User: How does a small helical protein hold a surface that sets greasy patches beside lysines and exposed loop backbone? The oily parts want nonpolar partners, while the charged and polar parts penalise a partner that is oily everywhere. The target is a DUF1569 domain-containing protein from Bacteroidota, and the binder is a 64-residue minibinder.
Target sequence: MSDFLSPNLETFLGKLADLSSDTSPEWGSMNAQQMIEHLSNSMDLSIGELKVELSIPEEKVAGAVAYLHSEKPFPKGFKVNYAPENPSLRNKNLEAAIDELTIKWIAFQEYYANTPDASNLHPVYGELNEAAWLRVHSKHFTHHFLQFNL
Starting binder: QKLTDEELYEELFKMVLMRTRIENGDPDPEFEELSEEEQENVLDQVDFLMIVASTPEQALKISI

In silico complex, binder last:
């Protein structure tokens, strides 16, 4: 049973101190900077900044949410079956990408501090509140940090 | 025509294994010839797809 990272900036930045721009993934085809920008995109999703639609049947959402709250990690090889979704890098280097992620995490915290009753759509898990989004981020960051041996 | 859970599992298994073969870039060996880690990843993906999809077509649309 895997432990999932505590979803807070100190924990994440502590792990990221060991990431370099040439660190190779243990699976998948993203480079380190693409992975960081992918995580930043998930932060935008969690506060409603990306337009998405539900990508699974509505009747399956309850089961998916049960999976989210279980101790099962996100499946690893699934990323190998899809090309990386980041068409181009937007930051000049990894350090700038981590600065962006830091800013996005803070924006996530402020969003829910200012709108504690808000919910935002996840394409697999449906409408999620802050607590559920923290669970998503905990599992998602853990998944990608393991992908880069962090 | 609705697939049984067993039939759906078999279809999803074939789909995930096919994707693994394409990623390897060559005609792939059988599931049994994959490494233990690769085998585990295939099964984990199939288990997840069984949770979130009712048809192979729905499973093709899912991105994680």
């Amino acid at each position: 049973m895997s432990d999932f990272l505590s979803p807070n900036l100190e924990t994440f930045l502590g792990k990221l101190a060991d990431l370099s721009s040439d660190t190779s993934p243990e699976w998948g085809s993203m480079n380190a900077q693409q992975m960081i920008e992918h995580l930043s995109n998930s932060m935008d999703l969690s506060i409603g900044e990306l337009k998405v639609e539900l990508s699974i049947p509505e009747e399956k959402v309850a089961g998916a949410v049960a999976y989210l709250h279980s101790e099962k990690p996100f499946p690893k090889g699934f990323k190998v079956n899809y090309a990386p979704e980041n068409p181009s890098l937007r930051n000049k280097n990894l350090e700038a990408a981590i600065d962006e992620l830091t800013i996005k995490w803070i924006a996530f915290q402020e969003y829910y501090a200012n709108t504690p009753d808000a919910s935002n759509l996840h394409p697999v898990y449906g409408e999620l509140n802050e607590a559920a989004w923290l669970r998503v981020h905990s599992k998602h960051f853990t998944h990608h940090f393991l992908q880069f041996n962090l | 025509q609705k697939l049984t859970d067993e039939e759906l599992y078999e279809e999803l298994f074939k789909m995930v294994l096919m994707r693994t073969r394409i990623e390897n870039g060559d005609p792939d060996p059988e599931f049994e010839e994959l490494s233990e880690e690769e085998q585990e990843n295939v099964l984990d993906q199939v288990d997840f797809l069984m949770i979130v999809a009712s048809t192979p077509e729905q499973a093709l649309k899912i991105s994680i």

Expert: Nothing here has been measured in a laboratory: the structures come from a prediction model, and each edit's effect is read from that model's own score for the interface. The target offers a helix carrying Gly63, Ala64 and Tyr67, and loops carrying Ile56, Pro57, Pro75, Phe78 and Lys79. In the starting model, the binder's helix 2 does most of the work. Its Gln45 and Leu49 rest on target Phe78, Phe48 on Tyr67 and Pro75, Ile51 on Gly63 and Tyr67, and Val52 on Ile56. After it, the backbone of Ala53 hydrogen-bonds to Lys60. Helix 3 adds Gln58 on Pro57 and Ile62 on Ile56, and Ile64 in the tail reaches Pro75 and Phe78.

User: Take Ile51Phe as the first step. Does this variant bind the target more or less avidly than the starting design?

Expert: Less avidly, by prediction, so the starting design remains the working design. Ile51 sits on helix 2 against target Gly63 and Tyr67. The model finds no reliable placement for Phe51, so its contacts can't explain the drop. A larger aromatic side chain may simply be too bulky here.

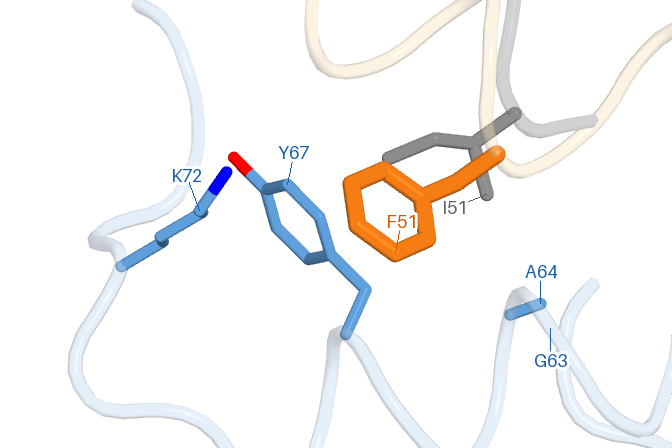
Ile51Phe, with the old side chain in gray, the new one in orange and target residues, including Gly63 and Tyr67, in blue. Only one of the repeated predictions is pictured each time, with dashes for its possible hydrogen bonds; the text follows the consensus of the predictions, so the two can differ.

User: Next, Gln45Leu, also on helix 2. Is it favourable or unfavourable for binding?

Expert: Favourable, according to the model, and Leu45 joins the working design. Gln45 touches target Phe78; Leu45 touches both Pro75 and Phe78. Nearby, binder Ser63 gains contact with Phe78 while Ile64 loses it. The likely benefit is more nonpolar contact with the proline and the phenylalanine.

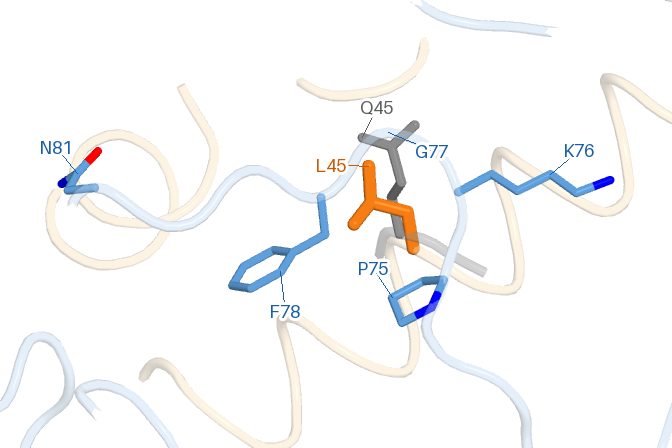
Gln45Leu beside target Pro75, Lys76, Gly77 and Phe78.

User: Now Ser54Trp + Gln58Leu. Is this pair likely to be harmful to binding?

Expert: Yes, severely harmful in the prediction, and the pair is dropped. Ser54, in the loop after helix 2, only grazes target Lys60, while Gln58 on helix 3 lies against Pro57. Neither replacement gets a trustworthy position, so the contacts don't say why the step fails, or which edit is to blame.

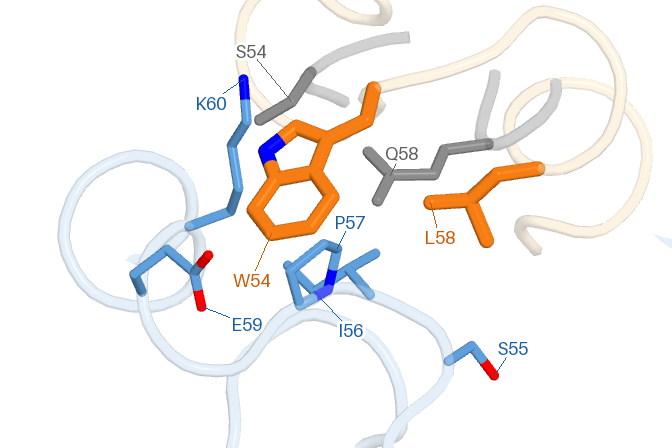
Ser54Trp and Gln58Leu near target Ile56, Pro57 and Lys60.

User: Does Leu45Gln + Val52Thr bind more or less avidly than the working design?

Expert: Less avidly, the model predicts, and Leu45 and Val52 stay. Gln45 keeps Pro75 and Phe78 and adds a side-chain hydrogen bond to the backbone of target Lys76, which binder Asn41 also gains. Thr52 still touches Ile56, but Ser63 loses Phe78. Threonine's polar hydroxyl may suit Ile56 less well than valine did, though the step doesn't separate the two edits.

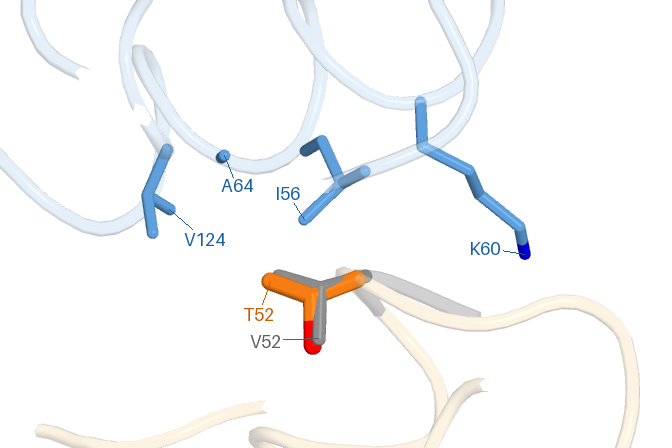
Val52Thr, with target Ile56, Lys60, Ala64 and Val124 drawn.

User: State whether Arg19Gln + Ile51Ala + Ala53Val is favourable or unfavourable.

Expert: Strongly unfavourable by prediction, and none of the three is kept. Arg19, on helix 1, has no steady target contact; Gln19 rests on Lys79. Val53 keeps the hydrogen bond to Lys60, which the binder's backbone makes. Ala51, however, only grazes Gly63 and Ala64 and loses Tyr67. Val52 gains Ala64, and Ser63 loses Phe78. The lost nonpolar bulk at 51 is a plausible cause, but the edits came together.

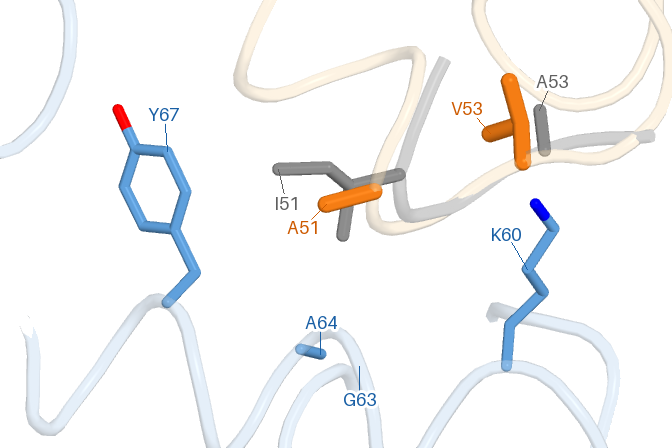
Ile51Ala and Ala53Val beside target Lys60, Gly63, Ala64 and Tyr67.

User: Is Val52Ala + Ile62Glu likely to be harmful?

Expert: Yes, very harmful in the model's estimate, so both residues revert. In the working design, Val52 covers target Ile56, and Ile62 on helix 3 touches Ser55, Ile56 and Phe78. Neither new side chain is placed with confidence. Putting a negative charge where Ile62 meets nonpolar residues is a likely problem, but the alanine may share the blame.

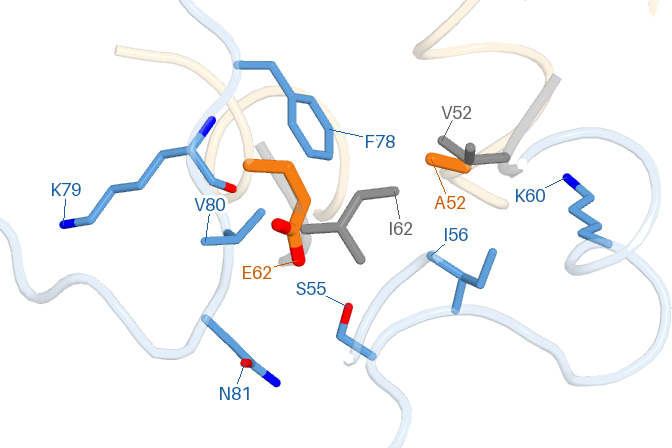
Val52Ala and Ile62Glu around target Ile56, Phe78 and Lys79.

User: What about Leu45Asp alone: more avid or less avid than the working design?

Expert: Far less avid, by prediction, and Leu45 stays. Asp45 gives up Pro75 and Phe78. It turns to Gly77 instead, touching it and hydrogen-bonding to its backbone. One polar bond apparently doesn't repay the lost nonpolar contact, especially with a charged side chain.

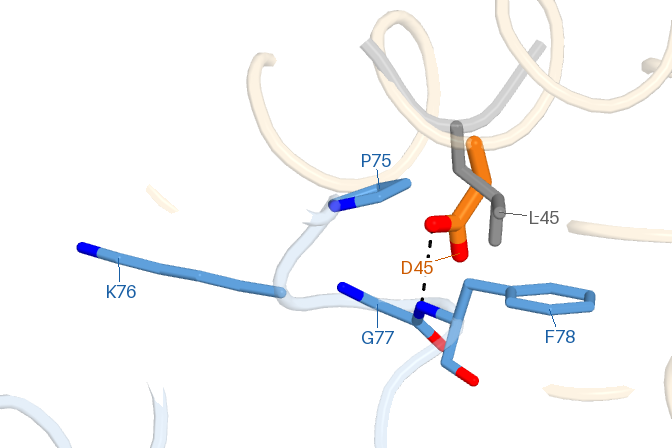
Leu45Asp beside target Pro75, Lys76, Gly77 and Phe78.

User: Next comes Pro29Val + Val52Ile. Favourable or unfavourable?

Expert: Favourable, the model suggests, and both edits enter the working design. Position 29 is in a loop and has no steady target contact before or after. Ile52 keeps Ile56 and adds Phe78, while the side chain of Ser63 gains a hydrogen bond to the backbone of Lys79. The larger nonpolar side chain at 52 plausibly helps, but no variant tests it without Val29.

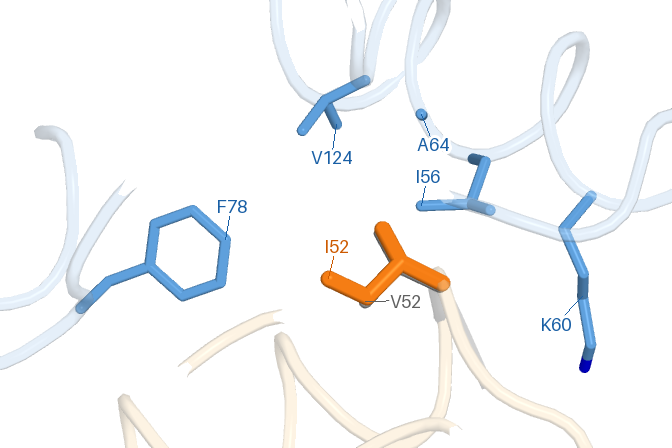
Val52Ile, with target Ile56, Ala64, Phe78 and Val124 among the residues drawn.

User: Would Ser63Asp, in the binder's tail, be harmful?

Expert: Yes, it is predicted to be harmful, and Ser63 is retained. Serine touches target Phe78 and hydrogen-bonds to the backbone of Lys79. Asp63 loses both and only skims Lys79. Opposite charges should attract, but here that seems too little to make up for what is lost.

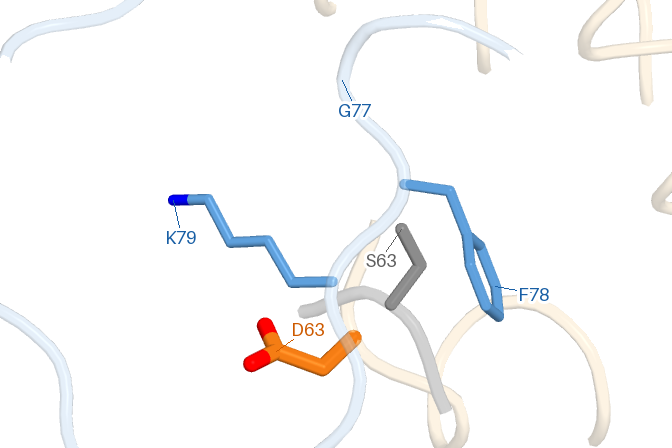
Ser63Asp near target Gly77, Phe78 and Lys79.

User: Try Phe48Met + Ser63Asp. Does it bind more or less avidly?

Expert: Much less avidly, as modelled, so neither edit is kept. Met48 still reaches Tyr67, Pro75 and Phe78, as phenylalanine does. Asp63 now rests on Lys79 but also lies near target Glu85, which has the same charge. Asn41 gains a hydrogen bond to the Lys76 backbone. Ser63Asp alone costs less against this same working design, so methionine appears to add to the damage, perhaps because it lacks an aromatic ring.

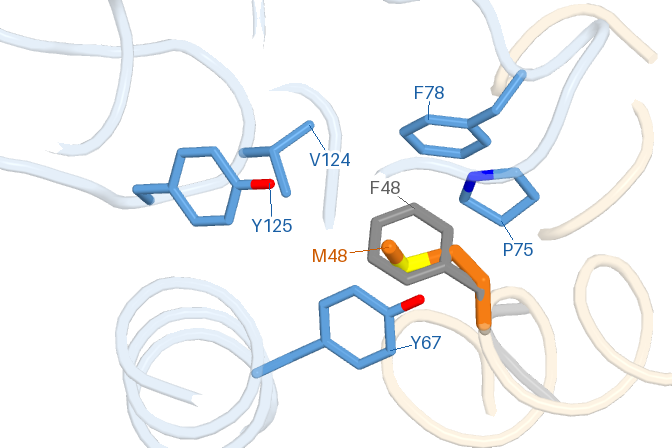
Phe48Met against target Tyr67, Pro75 and Phe78, with Val124 and Tyr125 nearby.

User: State whether Glu10Lys + Lys14Glu + Val42Ile is favourable.

Expert: Neither way; it looks neutral in the prediction, and the working design is unchanged. Positions 10 and 14 on helix 1 and 42 on helix 2 have no steady target contact, before or after. Binder Glu23 does gain a salt bridge with target Lys79, with no clear net gain. Edits away from the interface would be expected to matter little.

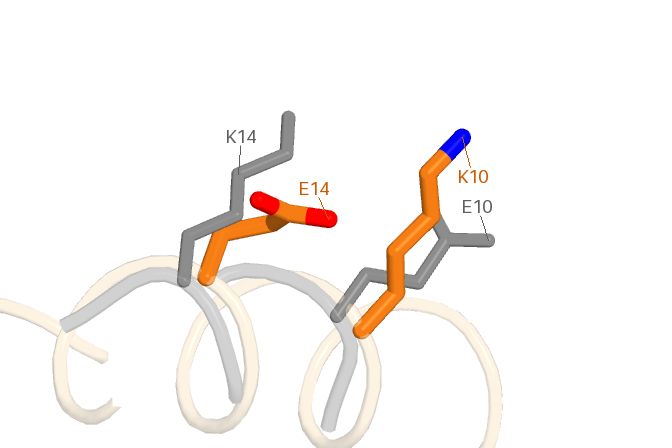
Glu10Lys and Lys14Glu, with no target residue close enough to be drawn.

User: Is Ile52Met + Ile64Glu likely to be harmful?

Expert: Yes, heavily so by prediction, and both isoleucines stay. Met52 keeps Ile56 but exchanges Phe78 for Ala64 and Val124. Glu64, like Ile64 before it, makes only glancing contact, now with Lys79, Asn81 and Glu85. Asn41 gains a bond to the Lys76 backbone, yet Leu45, Ile62 and Ser63 all lose Phe78. That shared loss of nonpolar contact probably matters, whichever edit causes it.

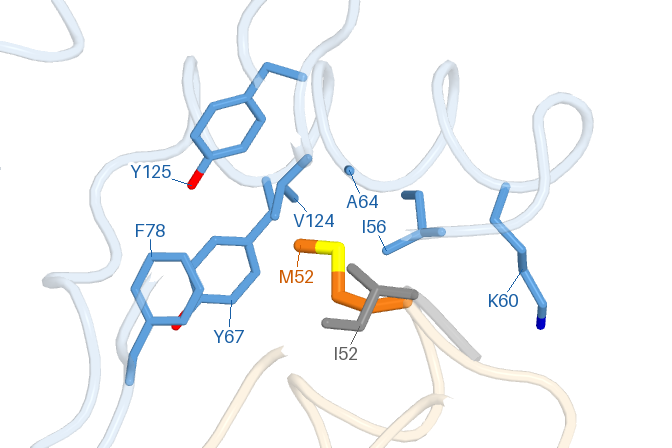
Ile52Met among target Ile56, Ala64, Phe78 and Val124.

User: Leu45Met + Ile52Val + Ile62Lys: more avid or less?

Expert: Less avid, the model predicts, and the trio is set aside. Met45 touches Pro75, Gly77 and Phe78, and Val52 keeps Ile56 and Phe78. Lys62 keeps those same two contacts and gains hydrogen bonds to the backbones of Ser55 and Lys79. Ser63, though, loses both Phe78 and its bond to Lys79. Those losses may outweigh the gains, but the edits can't be told apart.

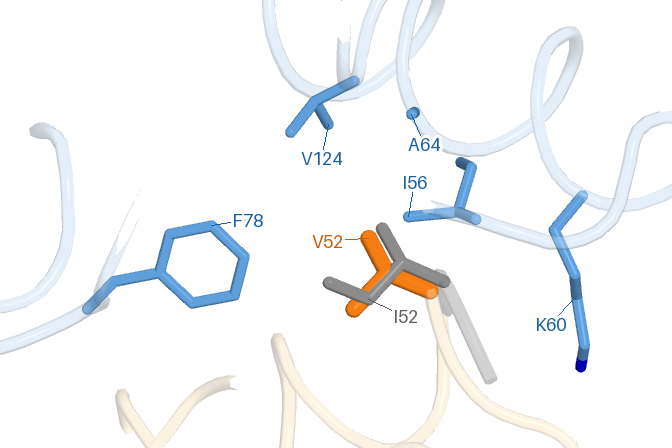
Ile52Val beside target Ile56, Ala64 and Phe78.

User: Consider Arg19Thr + Ile51Gln + Ser63Trp. Favourable or unfavourable?

Expert: Very unfavourable in the prediction, and all three are rejected. In the working design, Arg19 hydrogen-bonds to the Gly77 backbone, Ile51 covers Gly63 and Tyr67, and Ser63 serves Phe78 and Lys79. None of the replacements is confidently positioned, so the structure offers no dependable reason.

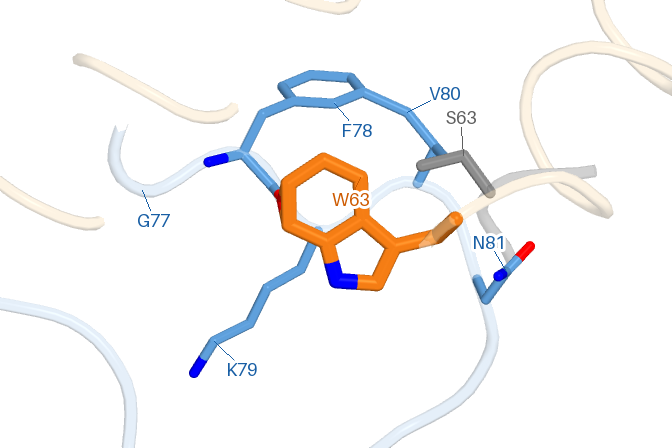
Ser63Trp near target Phe78, Lys79 and Asn81.

User: Would Phe48Ser + Ala53Ser + Gln58Asn do harm?

Expert: Yes, a great deal by the model's reckoning, so the working design stands. Phe48 covers Tyr67, Pro75 and Phe78, the Ala53 backbone bonds to Lys60, and Gln58 meets Pro57. No new side chain has a credible placement. Replacing a large aromatic with small, polar serine is a likely contributor, but it isn't isolated.

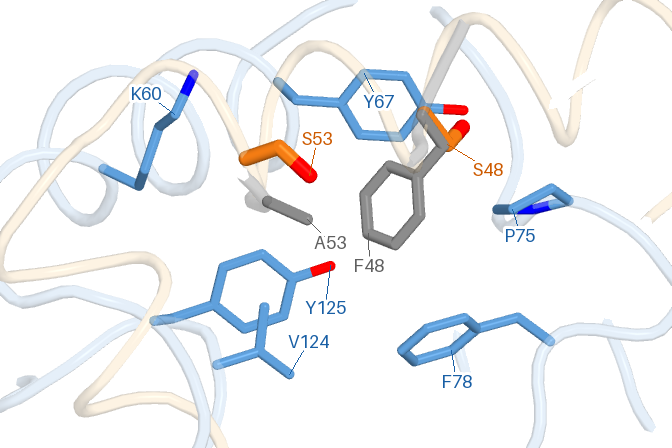
Phe48Ser and Ala53Ser laid onto the earlier design's pose, with target Lys60, Tyr67, Pro75 and Phe78 drawn.

User: Back to helix 2 with Leu45Gln alone. Is it more or less avid than the working design?

Expert: About equally avid, by prediction, and Leu45 stays for now. Gln45 loses Pro75, keeps Phe78 and hydrogen-bonds to the Lys76 backbone, as Asn41 now does too. The backbones of Leu60 and Ile62 gain bonds to Asn81, while Ile52 and Ile62 lose Phe78. Polar gains seem to balance nonpolar losses.

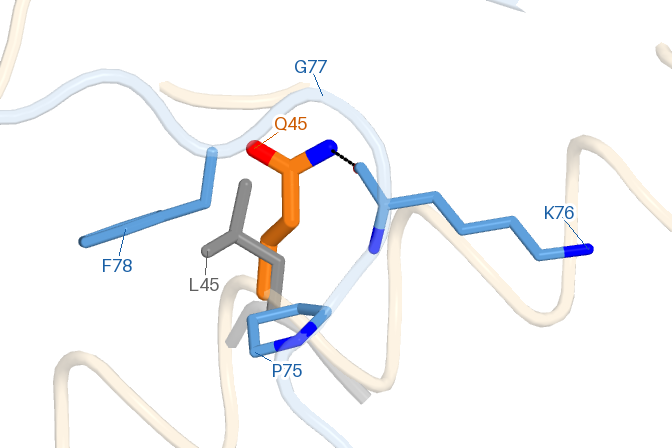
Leu45Gln beside target Pro75, Lys76, Gly77 and Phe78.

User: And Val42Ile + Leu45Gln + Leu60Lys together: favourable or unfavourable?

Expert: Favourable, the model indicates, and all three enter the working design. Gln45 again bonds to the Lys76 backbone and keeps Phe78. Ile42 makes no steady target contact. Position 60's backbone bonds to Asn81, as it does with Leu45Gln alone, so that bond isn't owed to the lysine side chain. Glu23 also pairs with Lys79. The contacts don't reveal which edit supplies the gain.

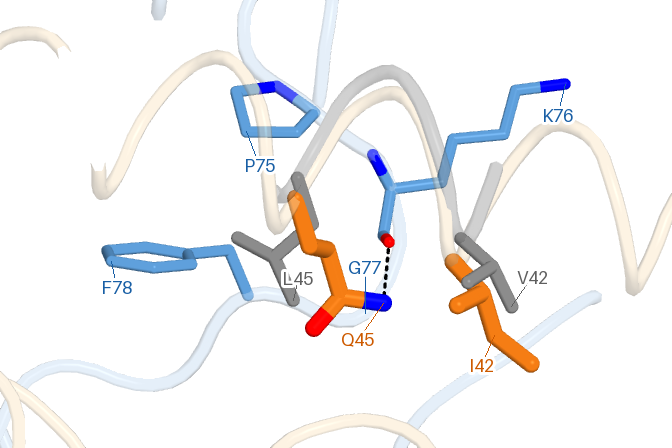
Val42Ile and Leu45Gln, with target Pro75, Lys76, Gly77 and Phe78 drawn.

User: Is Arg19Leu + Gln45Met + Phe48Tyr likely to be harmful?

Expert: Yes, markedly harmful in the prediction, and none is adopted. Leu19 gains Phe78, and Tyr48 gains a hydrogen bond to Tyr125 but loses Phe78. Met45 touches Pro75 but forfeits Phe78 and the Lys76 bond. Ile64 picks up His38, Phe74 and Pro75, while Glu23 loses Lys79 and the backbones of Lys60 and Lys61 lose Asn81. Lost polar bonds may explain part of it, though not which edit is at fault.

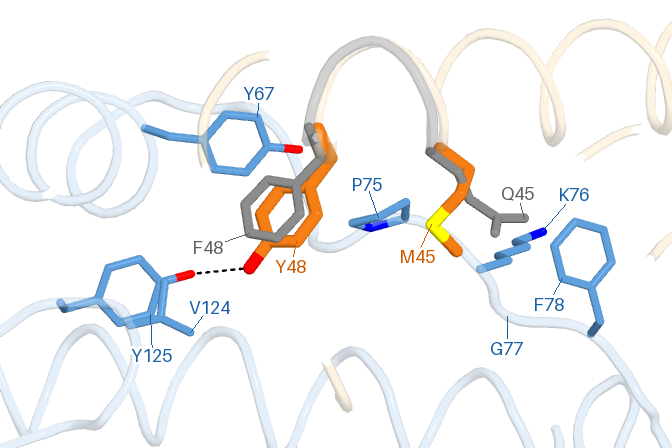
Gln45Met and Phe48Tyr near target Tyr67, Pro75, Phe78 and Tyr125.

User: Does Gln45Tyr bind more or less avidly?

Expert: Far less avidly, as predicted, so Gln45 remains. Tyr45 touches more of the target, from Pro75 through Phe78. Arg19 and Asn41 gain bonds to the backbones of Gly77 and Lys76, and Ile52 regains Phe78. Yet Glu23 loses Lys79, Leu49 loses Phe78, and the Lys60 backbone loses Asn81. A bulky aromatic may disturb its neighbours here.

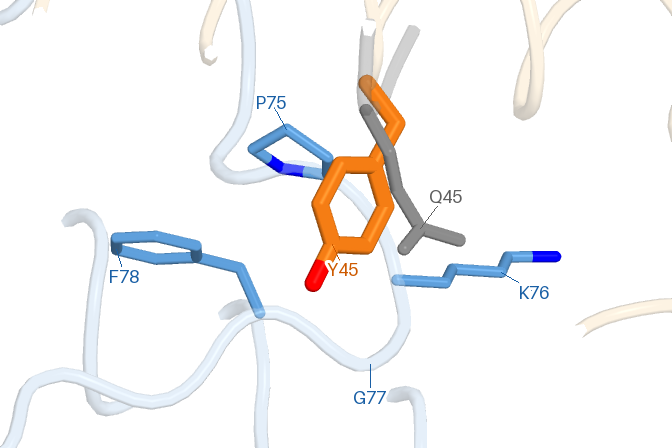
Gln45Tyr against target Pro75, Lys76, Gly77 and Phe78.

User: Which design stands as the overall best, and what does it teach?

Expert: It is the working design with Pro29Val, Val42Ile, Val52Ile and Leu60Lys relative to the start, and with Gln45 restored. It is predicted to be far better than the starting design, though whether it really binds is unknown.
Final binder: QKLTDEELYEELFKMVLMRTRIENGDPDVEFEELSEEEQENILDQVDFLMIIASTPEQAKKISI

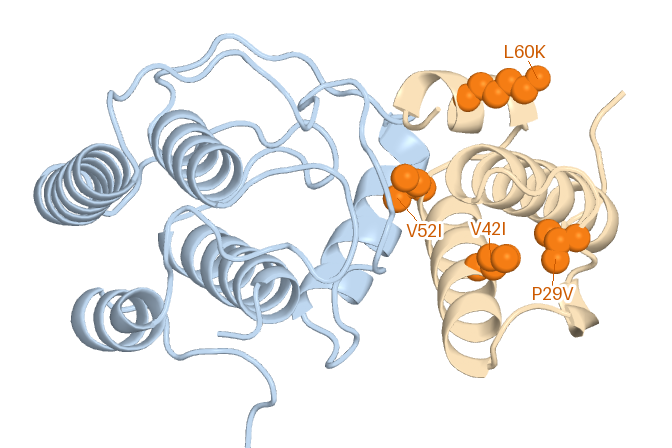
The whole final complex, with the target in pale blue, the binder in pale orange and the side chains that differ from the start as orange spheres.

User: So what does this target want from a binder?

Expert: The predictions favor a nonpolar core on helix 2. Position 48 wants phenylalanine over Tyr67, Pro75 and Phe78; methionine looks costly, and serine and tyrosine fail only in company. Position 51 wants isoleucine against Gly63 and Tyr67: phenylalanine loses alone, alanine and glutamine in combinations. At 52, isoleucine over Ile56 looks best, though its gain came alongside Val29.

Position 45 accepts leucine or glutamine, by nonpolar contact or by a bond to the Lys76 backbone, but not aspartate or tyrosine. At 63, small, polar serine serves Phe78 and the Lys79 backbone, and aspartate is worse. Keeping Ile62 nonpolar looks prudent, since glutamate and lysine appear only in losing combinations. Around these, Glu23 can pair with Lys79, and backbone bonds to Lys60 and Asn81 help frame the interface. What to avoid is charge set against the greasy patch, bulk forced into positions 45 or 51, and the assumption that more contact means stronger predicted binding.